# Reading a nanobody's interface with a GIY-YIG nuclease family protein

The starting design was a nanobody modelled against a GIY-YIG nuclease family protein from an Acetobacteraceae bacterium, possibly just one domain of it.

Target sequence: MSEYVYFLKDAEKELMKIGISKEPLAEAKSLPVKIDLEASRVLPFPDKMMAEAVMEELVHFLKAFEHGENTGWYTTEAKDDLLGQAEQLGITVEPLLQ

Starting nanobody: DVQLQASGGGSVQAGGSLRLSCVASQNIDDFINMGWYRQVPGSQRERVALINKDAIVYAGSVEGRFTISRDNAKNSIYLQMNNLKPEDSAVYYCRAVGDYAYWGQGTQVTVSS

The predicted pose of the binder on its target:
């Protein structure tokens, strides 16, 4: 069962949430804000340990985009930096909705 | 309403320096981040530098030559541009992100050979 690093786009604000879940669509629906499901993305991994290691590496470069401390929320332009990092690491980016 | 006023553009010869300023109409601690973008006619705007209270990000093409900074007392950010090259010629825009993204009016930078 895959673990996903997810990138959930806030439907109204210039924000996105980054986290880890086995059920990223359910995660998106549980949030207290409306998520743009079609703009949201996931990175699949075989286990949680690998997902956590990759997420830690990706968010290391996103400090300037953080909204609050340890919230998991970032300004939306962080997506461009994440796509660049994922490409350099050879990681597949998938839409949240399949 | 959030207002951003960018200034400091001008014409310089290659190797020269310019300092851009952007003054916000509110306390810049209220924004998630601020930054500078630039645009050459016919191209998309590109991020040059981004800053929040904890970190700075630069485009690779300007790293080592440009320095972004904040002055909270003046509600301002700055871009010190050193060793300017003709390819740095563009309209430079200040951007701030809070609930939404806000843009200033551009300031022209022209670097001649």
């Amino acid at each position: 069962m895959s673990e996903y690093v997810y990138f959930l786009k806030d439907a109204e604000k210039e924000l996105m949430k980054i986290g880890i879940s086995k059920e990223p669509l359910a995660e998106a629906k549980s949030l207290p804000v409306k998520i743009d499901l079609e703009a949201s993305r996931v990175l699949p991994f075989p286990d949680k340990m690998m997902a956590e290691a990759v997420m830690e590496e990706l968010v290391h470069f996103l400090k300037a985009f953080e909204h609050g401390e340890n919230t998991g929320w970032y300004t939306t332009e962080a997506k461009d930096d994440l796509l660049g990092q994922a490409e350099q690491l050879g990681i597949t980016v998938e839409p949240l909705l399949q | 309403d959030v207002q951003l006023q960018a200034s400091g553009g001008g014409s310089v010869q290659a190797g020269g320096s310019l300092r851009l300023s952007c003054v916000a109409s509110q306390n810049i601690d209220d924004f998630i981040n601020m930054g500078w973008y630039r645009q050459v006619p016919g191209s998309q705007r590109e991020r040059v530098a981004l800053i929040n209270k904890d970190a700075i990000v630069y485009a690779g093409s300007v790293e080592g030559r440009f320095t972004i900074s904040r002055d909270n007392a003046k509600n301002s950010i700055y871009l010190q541009m050193n060793n300017l090259k003709p390819e740095d010629s563009a309209v430079y825009y200040c951007r701030a992100v809070g609930d939404y993204a806000y843009w200033g009016q551009g300031t022209q930078v022209t670097v001649s050979s």

All structures and binding effects here were computed, and experiments might show otherwise. Residues are numbered sequentially along each chain, not by an antibody scheme.

The nanobody's CDR2 lay against a helical patch formed by target K63, A64 and F65. CDR1 reached target A64, H67 and the strand residue T75, while CDR3 ran from T75 and E77 to the loop carrying K13 and E14. From the framework, R47 formed a salt bridge with target D81.

A script chose the swaps. Each variant was built on, and compared with, the best design so far, which we'll call the incumbent.

## 1. N33K

We begin in CDR1, where N33 hydrogen-bonded to target T75 and the backbone of A64. With lysine there, predicted affinity fell sharply, and the complex could no longer be placed reliably. A long, charged chain probably could not reproduce the bonds of a short amide.

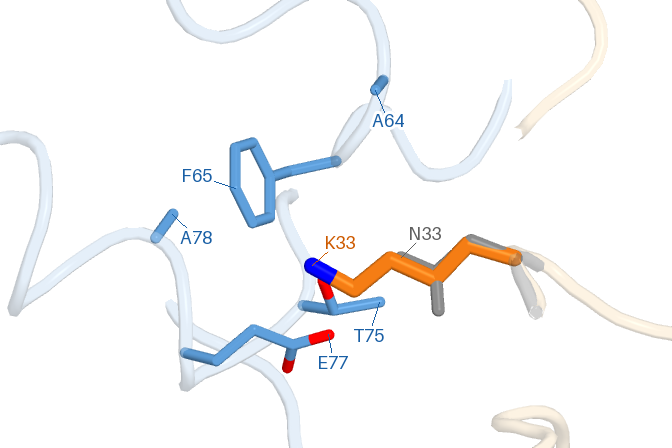
N33K laid onto the earlier design's pose near target A64, T75 and E77, with the old side chain gray, the new one orange and target residues blue. Throughout, dashed lines are the polar contacts of just the one model drawn; the text goes by what most predictions agree on, which may be fewer bonds.

## 2. L50G/I56P

In CDR2, L50 rested against target A64 and F65, while I56 had no steady contact. The pair brought a large fall in predicted affinity and left the binding geometry uncertain. Glycine removes a hydrophobic side chain and proline constrains the backbone, so either could have been responsible.

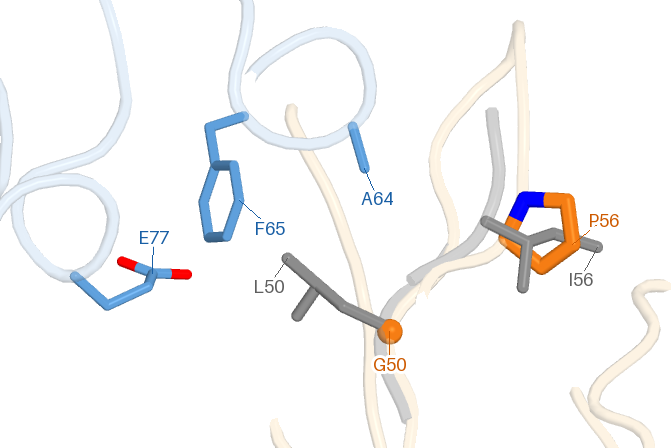
L50G/I56P laid onto the earlier design's pose beside target A64, F65 and E77.

## 3. I32F/A55L

I32 in CDR1 touched target H67 and T75, and A55 in CDR2 sat against target K63 and A64. When both were enlarged, predicted affinity fell steeply, with no trustworthy binding arrangement. Crowding was plausible at either site.

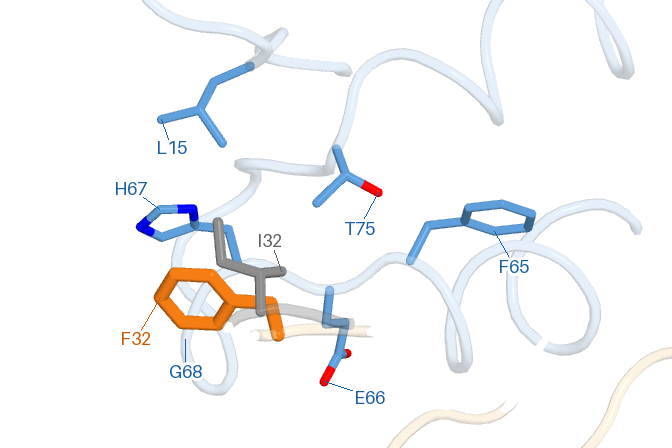
I32F among target F65, H67 and T75.

## 4. I32M/N52V

Here I32, beside target H67 and T75, changed together with CDR2's N52, which hydrogen-bonded to the backbone of target K63 and A64. Predicted affinity again fell a long way, and no dependable pose emerged. Methionine alters the shape and valine cannot make those side-chain bonds, but the effects could not be separated.

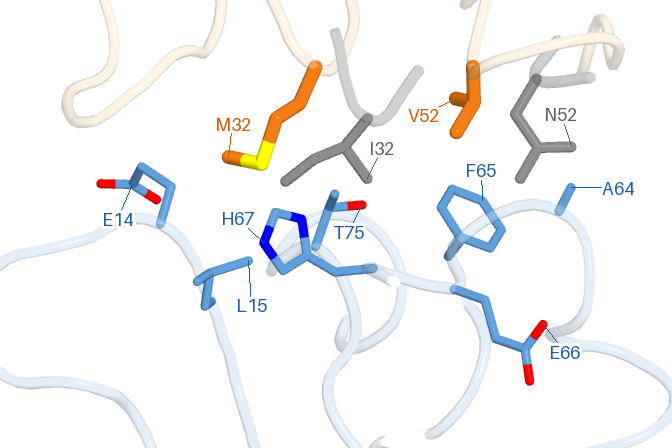
I32M/N52V near target A64, F65, H67 and T75.

## 5. V57I

V57 in CDR2 only grazed target F61, A64 and F65. Isoleucine raised predicted affinity, and this variant became the incumbent. I57 now nestled against A64 and F65, and the nanobody's framework Y37 gained contact with target E77. The extra carbon probably filled spare room over the hydrophobic patch.

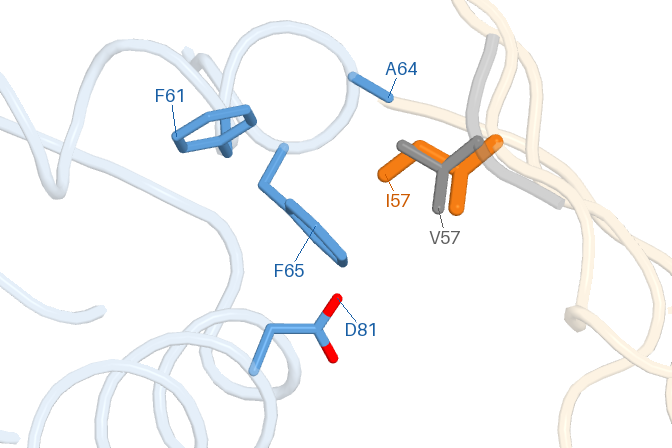
V57I beside target F61, A64 and F65.

## 6. L50I

Next came an isomer swap at L50, also on target A64 and F65. Predicted affinity fell. I50 still reached both residues, but the nanobody's Y37 lost its hydrogen bond and packing with target E77, and R47 lost a salt bridge to it. Branching nearer the backbone may have shifted how the framework sat.

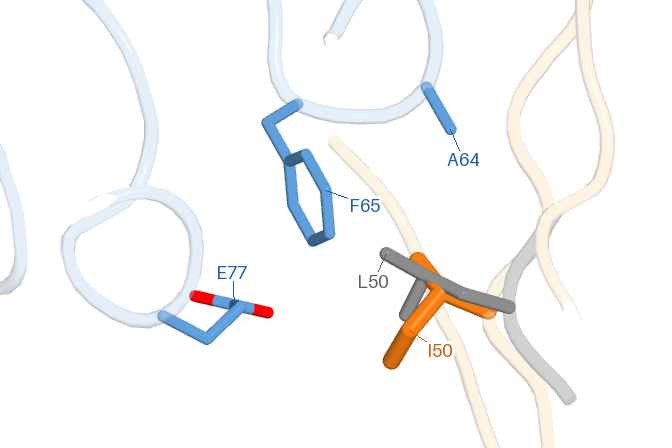
L50I with target A64, F65 and E77.

## 7. N33Y

Tyrosine replaced the CDR1 asparagine that linked target T75 and the A64 backbone. The fall in predicted affinity was severe, and the pose was doubtful. With lysine and tyrosine faring alike, this site seemed to need a compact polar group.

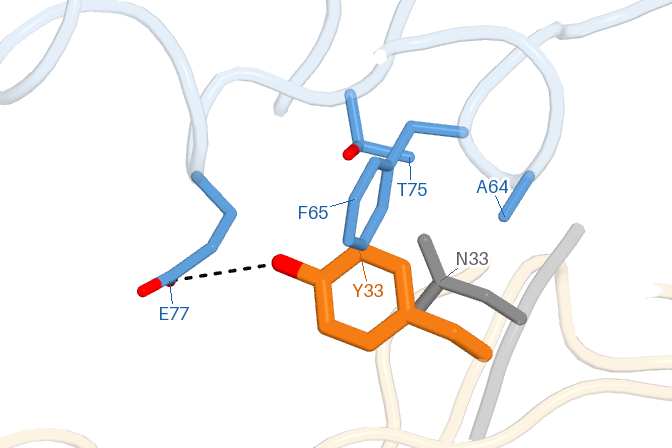
N33Y near target A64, F65, T75 and E77.

## 8. N52G/G98S

N52 bonded to the backbone of target K63 and A64, whereas G98 in CDR3 had no lasting contact. Together, these swaps lowered predicted affinity.

G52 merely brushed target A64, and S98 brushed L15 and T75. The nanobody gained contacts from I32 to target F65, N33 to E77 and D99 to H67, but lost those from Y37 to E77 and R47 to F65. The interface seemed to have shifted without making up for its losses.

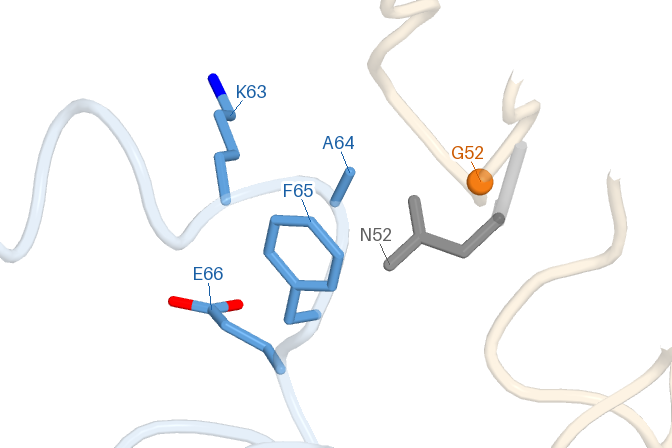
N52G beside target K63, A64, F65 and E66.

## 9. L50I/D99I

L50 covered target A64 and F65, and D99 in CDR3 formed a salt bridge with target K13 and a backbone hydrogen bond with E14. With isoleucine at both, predicted affinity fell.

I99 kept the backbone bond and still touched K13, but had no charge to pair with it. I50 lost A64, and the framework again lost its links to target E77. Since L50I was unfavorable alone, the cost of D99I remained unclear.

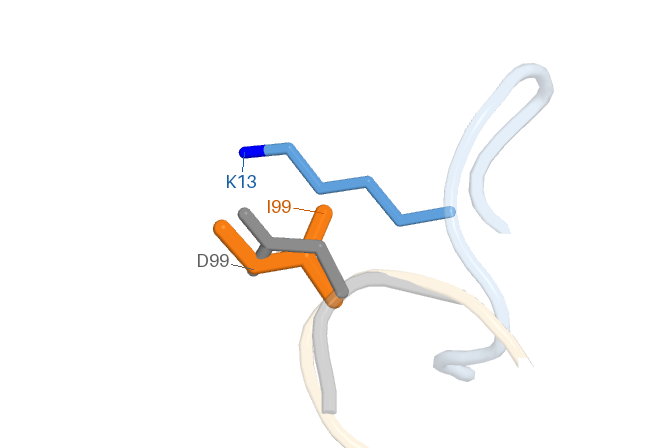
D99I next to target K13.

## 10. R95N

R95 in CDR3 formed salt bridges with target E14 and E77. Asparagine sent predicted affinity far down, leaving no convincing docked structure. Short and neutral, it presumably lacked both the reach and the charge to serve those glutamates.

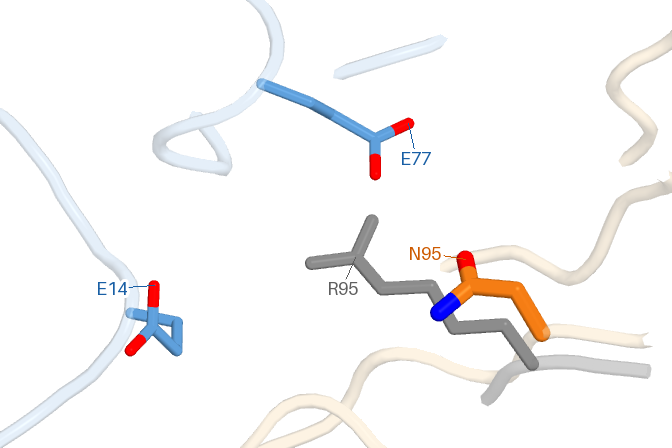
R95N with target E14 and E77.

## 11. D99E

This swap lengthened the CDR3 aspartate paired with target K13 while keeping its charge. Predicted affinity went down. E99 retained the salt bridge, the packing and the backbone bond to target E14, so the contacts did not explain the fall.

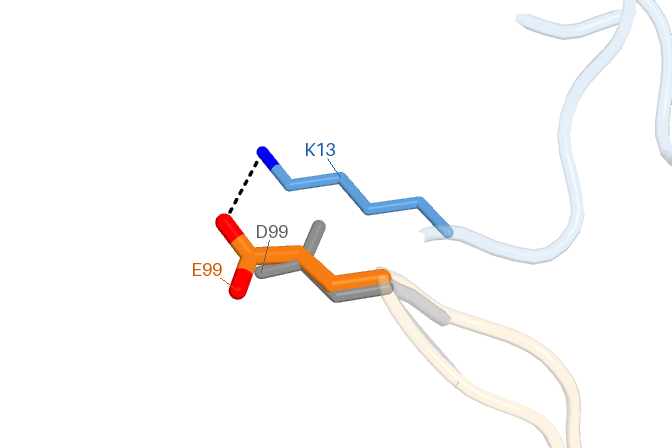
D99E beside target K13.

## 12. I32H

I32, lying against target H67 and T75, was now changed alone. Histidine produced a large fall in predicted affinity and an unreliable pose. Every variant that replaced I32 had fared this way, suggesting a preference for its branched aliphatic shape, though only this one isolated the position.

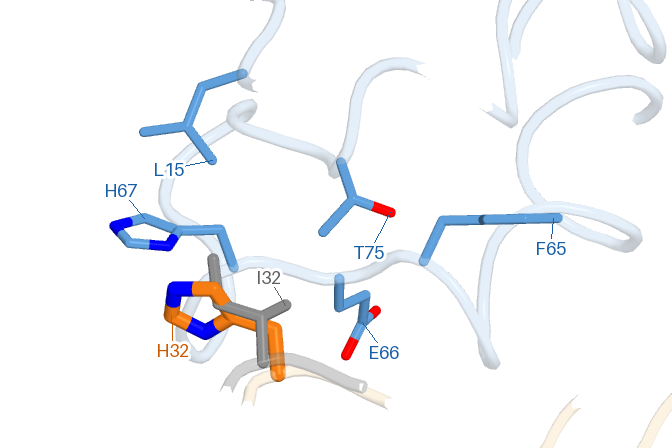
I32H among target L15, H67 and T75.

## 13. V97H

V97 in CDR3 leaned on target T75. Predicted affinity rose with histidine, giving a new incumbent that carried V57I/V97H.

H97 kept T75 and added a hydrogen bond to the backbone of target E14, while the nanobody's Y100 settled against K13 and E14. A ring able to both pack and bond apparently outweighed the lost contacts from N33 to target T75 and from A101 to target E14.

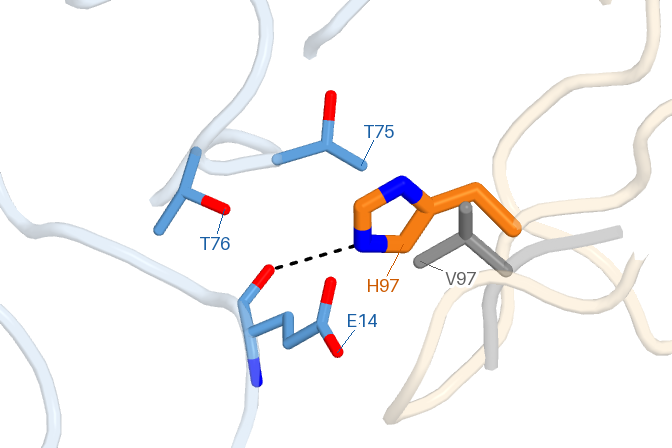
V97H with target E14, T75 and T76.

## 14. M34E/D54R

M34 in CDR1 made no consistent contact, and D54 in CDR2 lay against target K63. The pair lifted predicted affinity, and both swaps joined the incumbent.

R54 formed a salt bridge with target E66, bonded to the G68 backbone and touched E69, and the nanobody's N33 regained its bond to target T75. A long, positive side chain plausibly suited that acidic loop. E34 stayed off the target, but an indirect contribution could not be excluded.

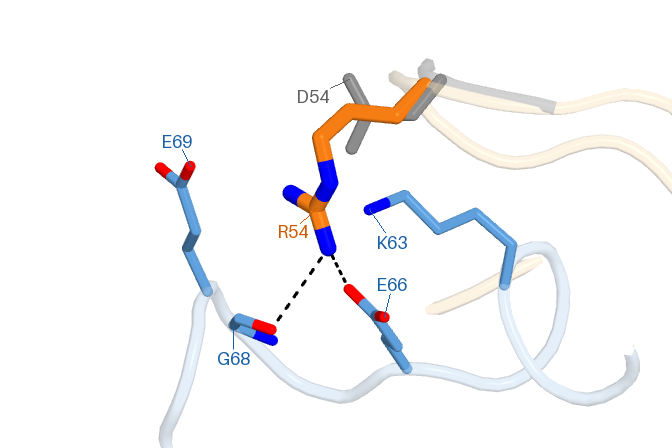
D54R near target K63, E66, G68 and E69.

## 15. Y100A

By now Y100 in CDR3 lay along target K13 and E14 and hydrogen-bonded to the E12 backbone. Trimming it to alanine made predicted affinity fall. Only the E14 contact survived, suggesting that the ring and its hydroxyl had helped hold this loop.

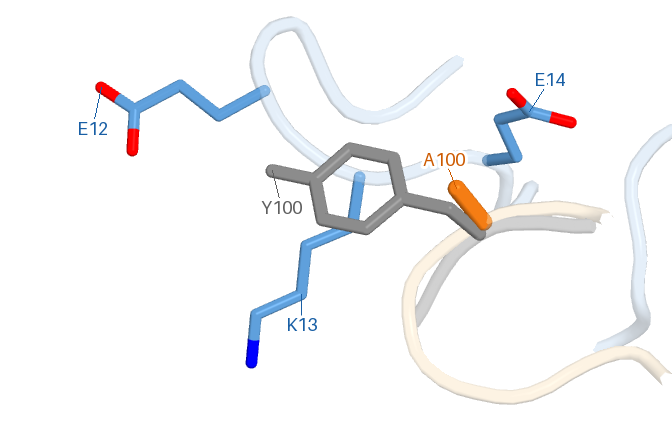
Y100A beside target E12, K13 and E14.

## 16. A101H

Next door in CDR3, A101 hydrogen-bonded through its backbone to target E14. Predicted affinity fell heavily with histidine, and the placement became uncertain. The bond itself needed no side chain, so the ring may simply have lacked room.

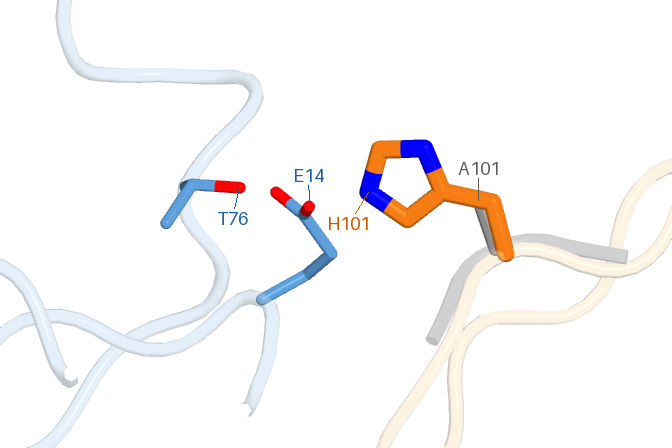
A101H near target E14 and T76.

## 17. L50G

This time glycine alone replaced the CDR2 leucine on target A64 and F65. A large fall in predicted affinity followed. G50 had no stable contact, and the nanobody's Y37 and R47 lost interactions with target E77. As with isoleucine, disturbing leucine's fit seemed to unsettle the neighboring framework too.

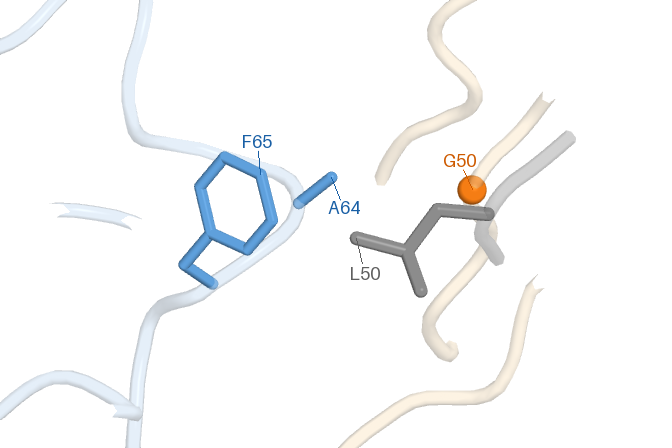
L50G with target A64 and F65.

## 18. H97T/D99E

In CDR3, H97 touched target E14 and T75 and bonded to the E14 backbone, while D99 paired with target K13. Changing both drove predicted affinity down sharply.

E99 kept its contacts, but T97 held only T75. The nanobody's Y100 lost its packing on target K13 and E14, and R54 its bond to target G68, although A101 gained packing with E14. D99E alone had cost less on an earlier incumbent, so losing histidine probably added to the fall.

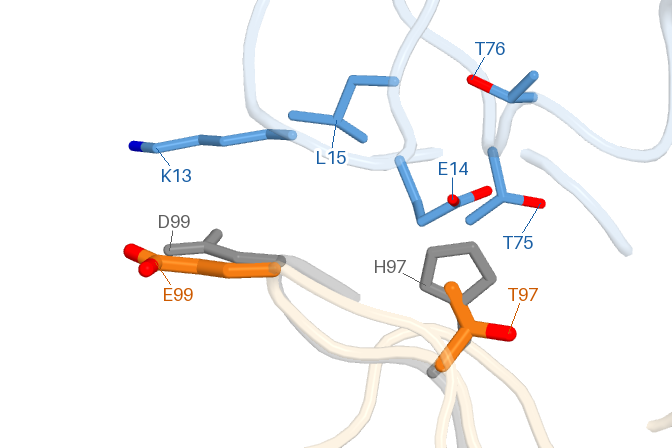
H97T/D99E near target K13, E14 and T75.

## 19. N52G/G98S

This pair returned on an incumbent that had since acquired M34E/D54R/V97H. N52 still bonded to the backbone of target K63 and A64, and G98 skimmed target L15. Now predicted affinity rose, and both swaps were kept.

G52 only grazed target A64, and S98 remained marginal at L15. The nanobody's R54 exchanged its bond to target G68 for a salt bridge with E69. Glycine may have freed CDR2 to position an arginine that was absent before, though neither swap was tested alone.

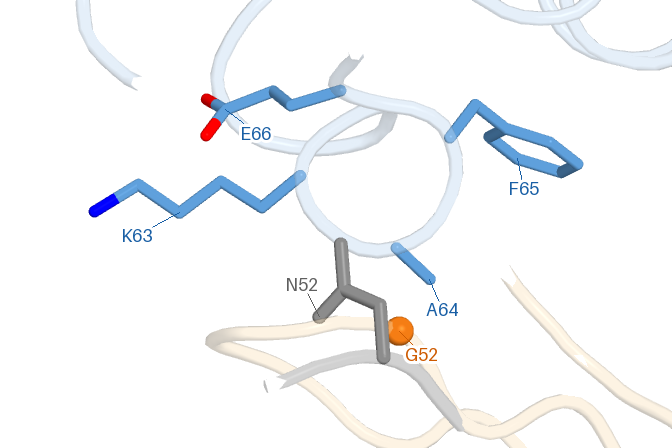
N52G with target K63, A64, F65 and E66.

## The resulting design

That last variant was the best overall, carrying M34E/N52G/D54R/V57I/V97H/G98S. Its predicted affinity was far above that of the start, and its interface was modelled with confidence.

Final nanobody: DVQLQASGGGSVQAGGSLRLSCVASQNIDDFINEGWYRQVPGSQRERVALIGKRAIIYAGSVEGRFTISRDNAKNSIYLQMNNLKPEDSAVYYCRAHSDYAYWGQGTQVTVSS

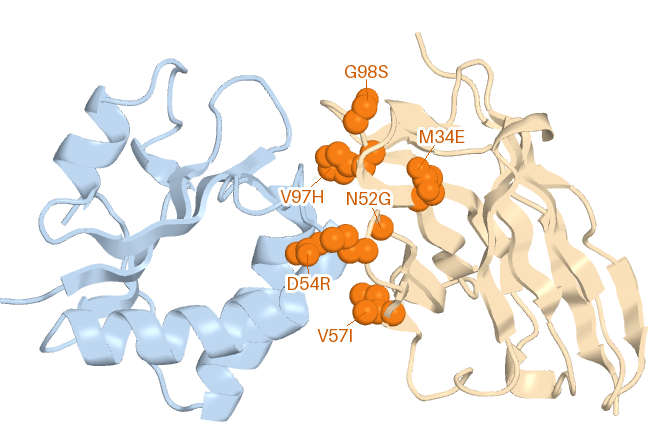
The whole final complex, with the target pale blue, the nanobody pale orange and side chains that differ from the start as orange spheres.

## What this target wants

The predictions favored well-fitted aliphatic side chains over target A64 and F65, namely the nanobody's L50 and I57. In CDR1, they favored I32 against target H67 and T75, and the compact amide of N33 between A64 and T75.

They also favored matched charges: the nanobody's R95 and R47 at target E77, supported by Y37, and its D99 at target K13. R54 suited target E66 and E69, despite sitting near the like charge of K63. Along target E12 to E14, the preferred CDR3 offered rings that could both pack and hydrogen-bond, H97 and Y100, followed by a small A101.

The predictions argued against bulk at nanobody positions 33 and 101, reshaping I32 or L50, neutralizing R95, lengthening D99 and trimming Y100. They favored G52 with S98 only in the later design, so a swap's value depended on the residues around it.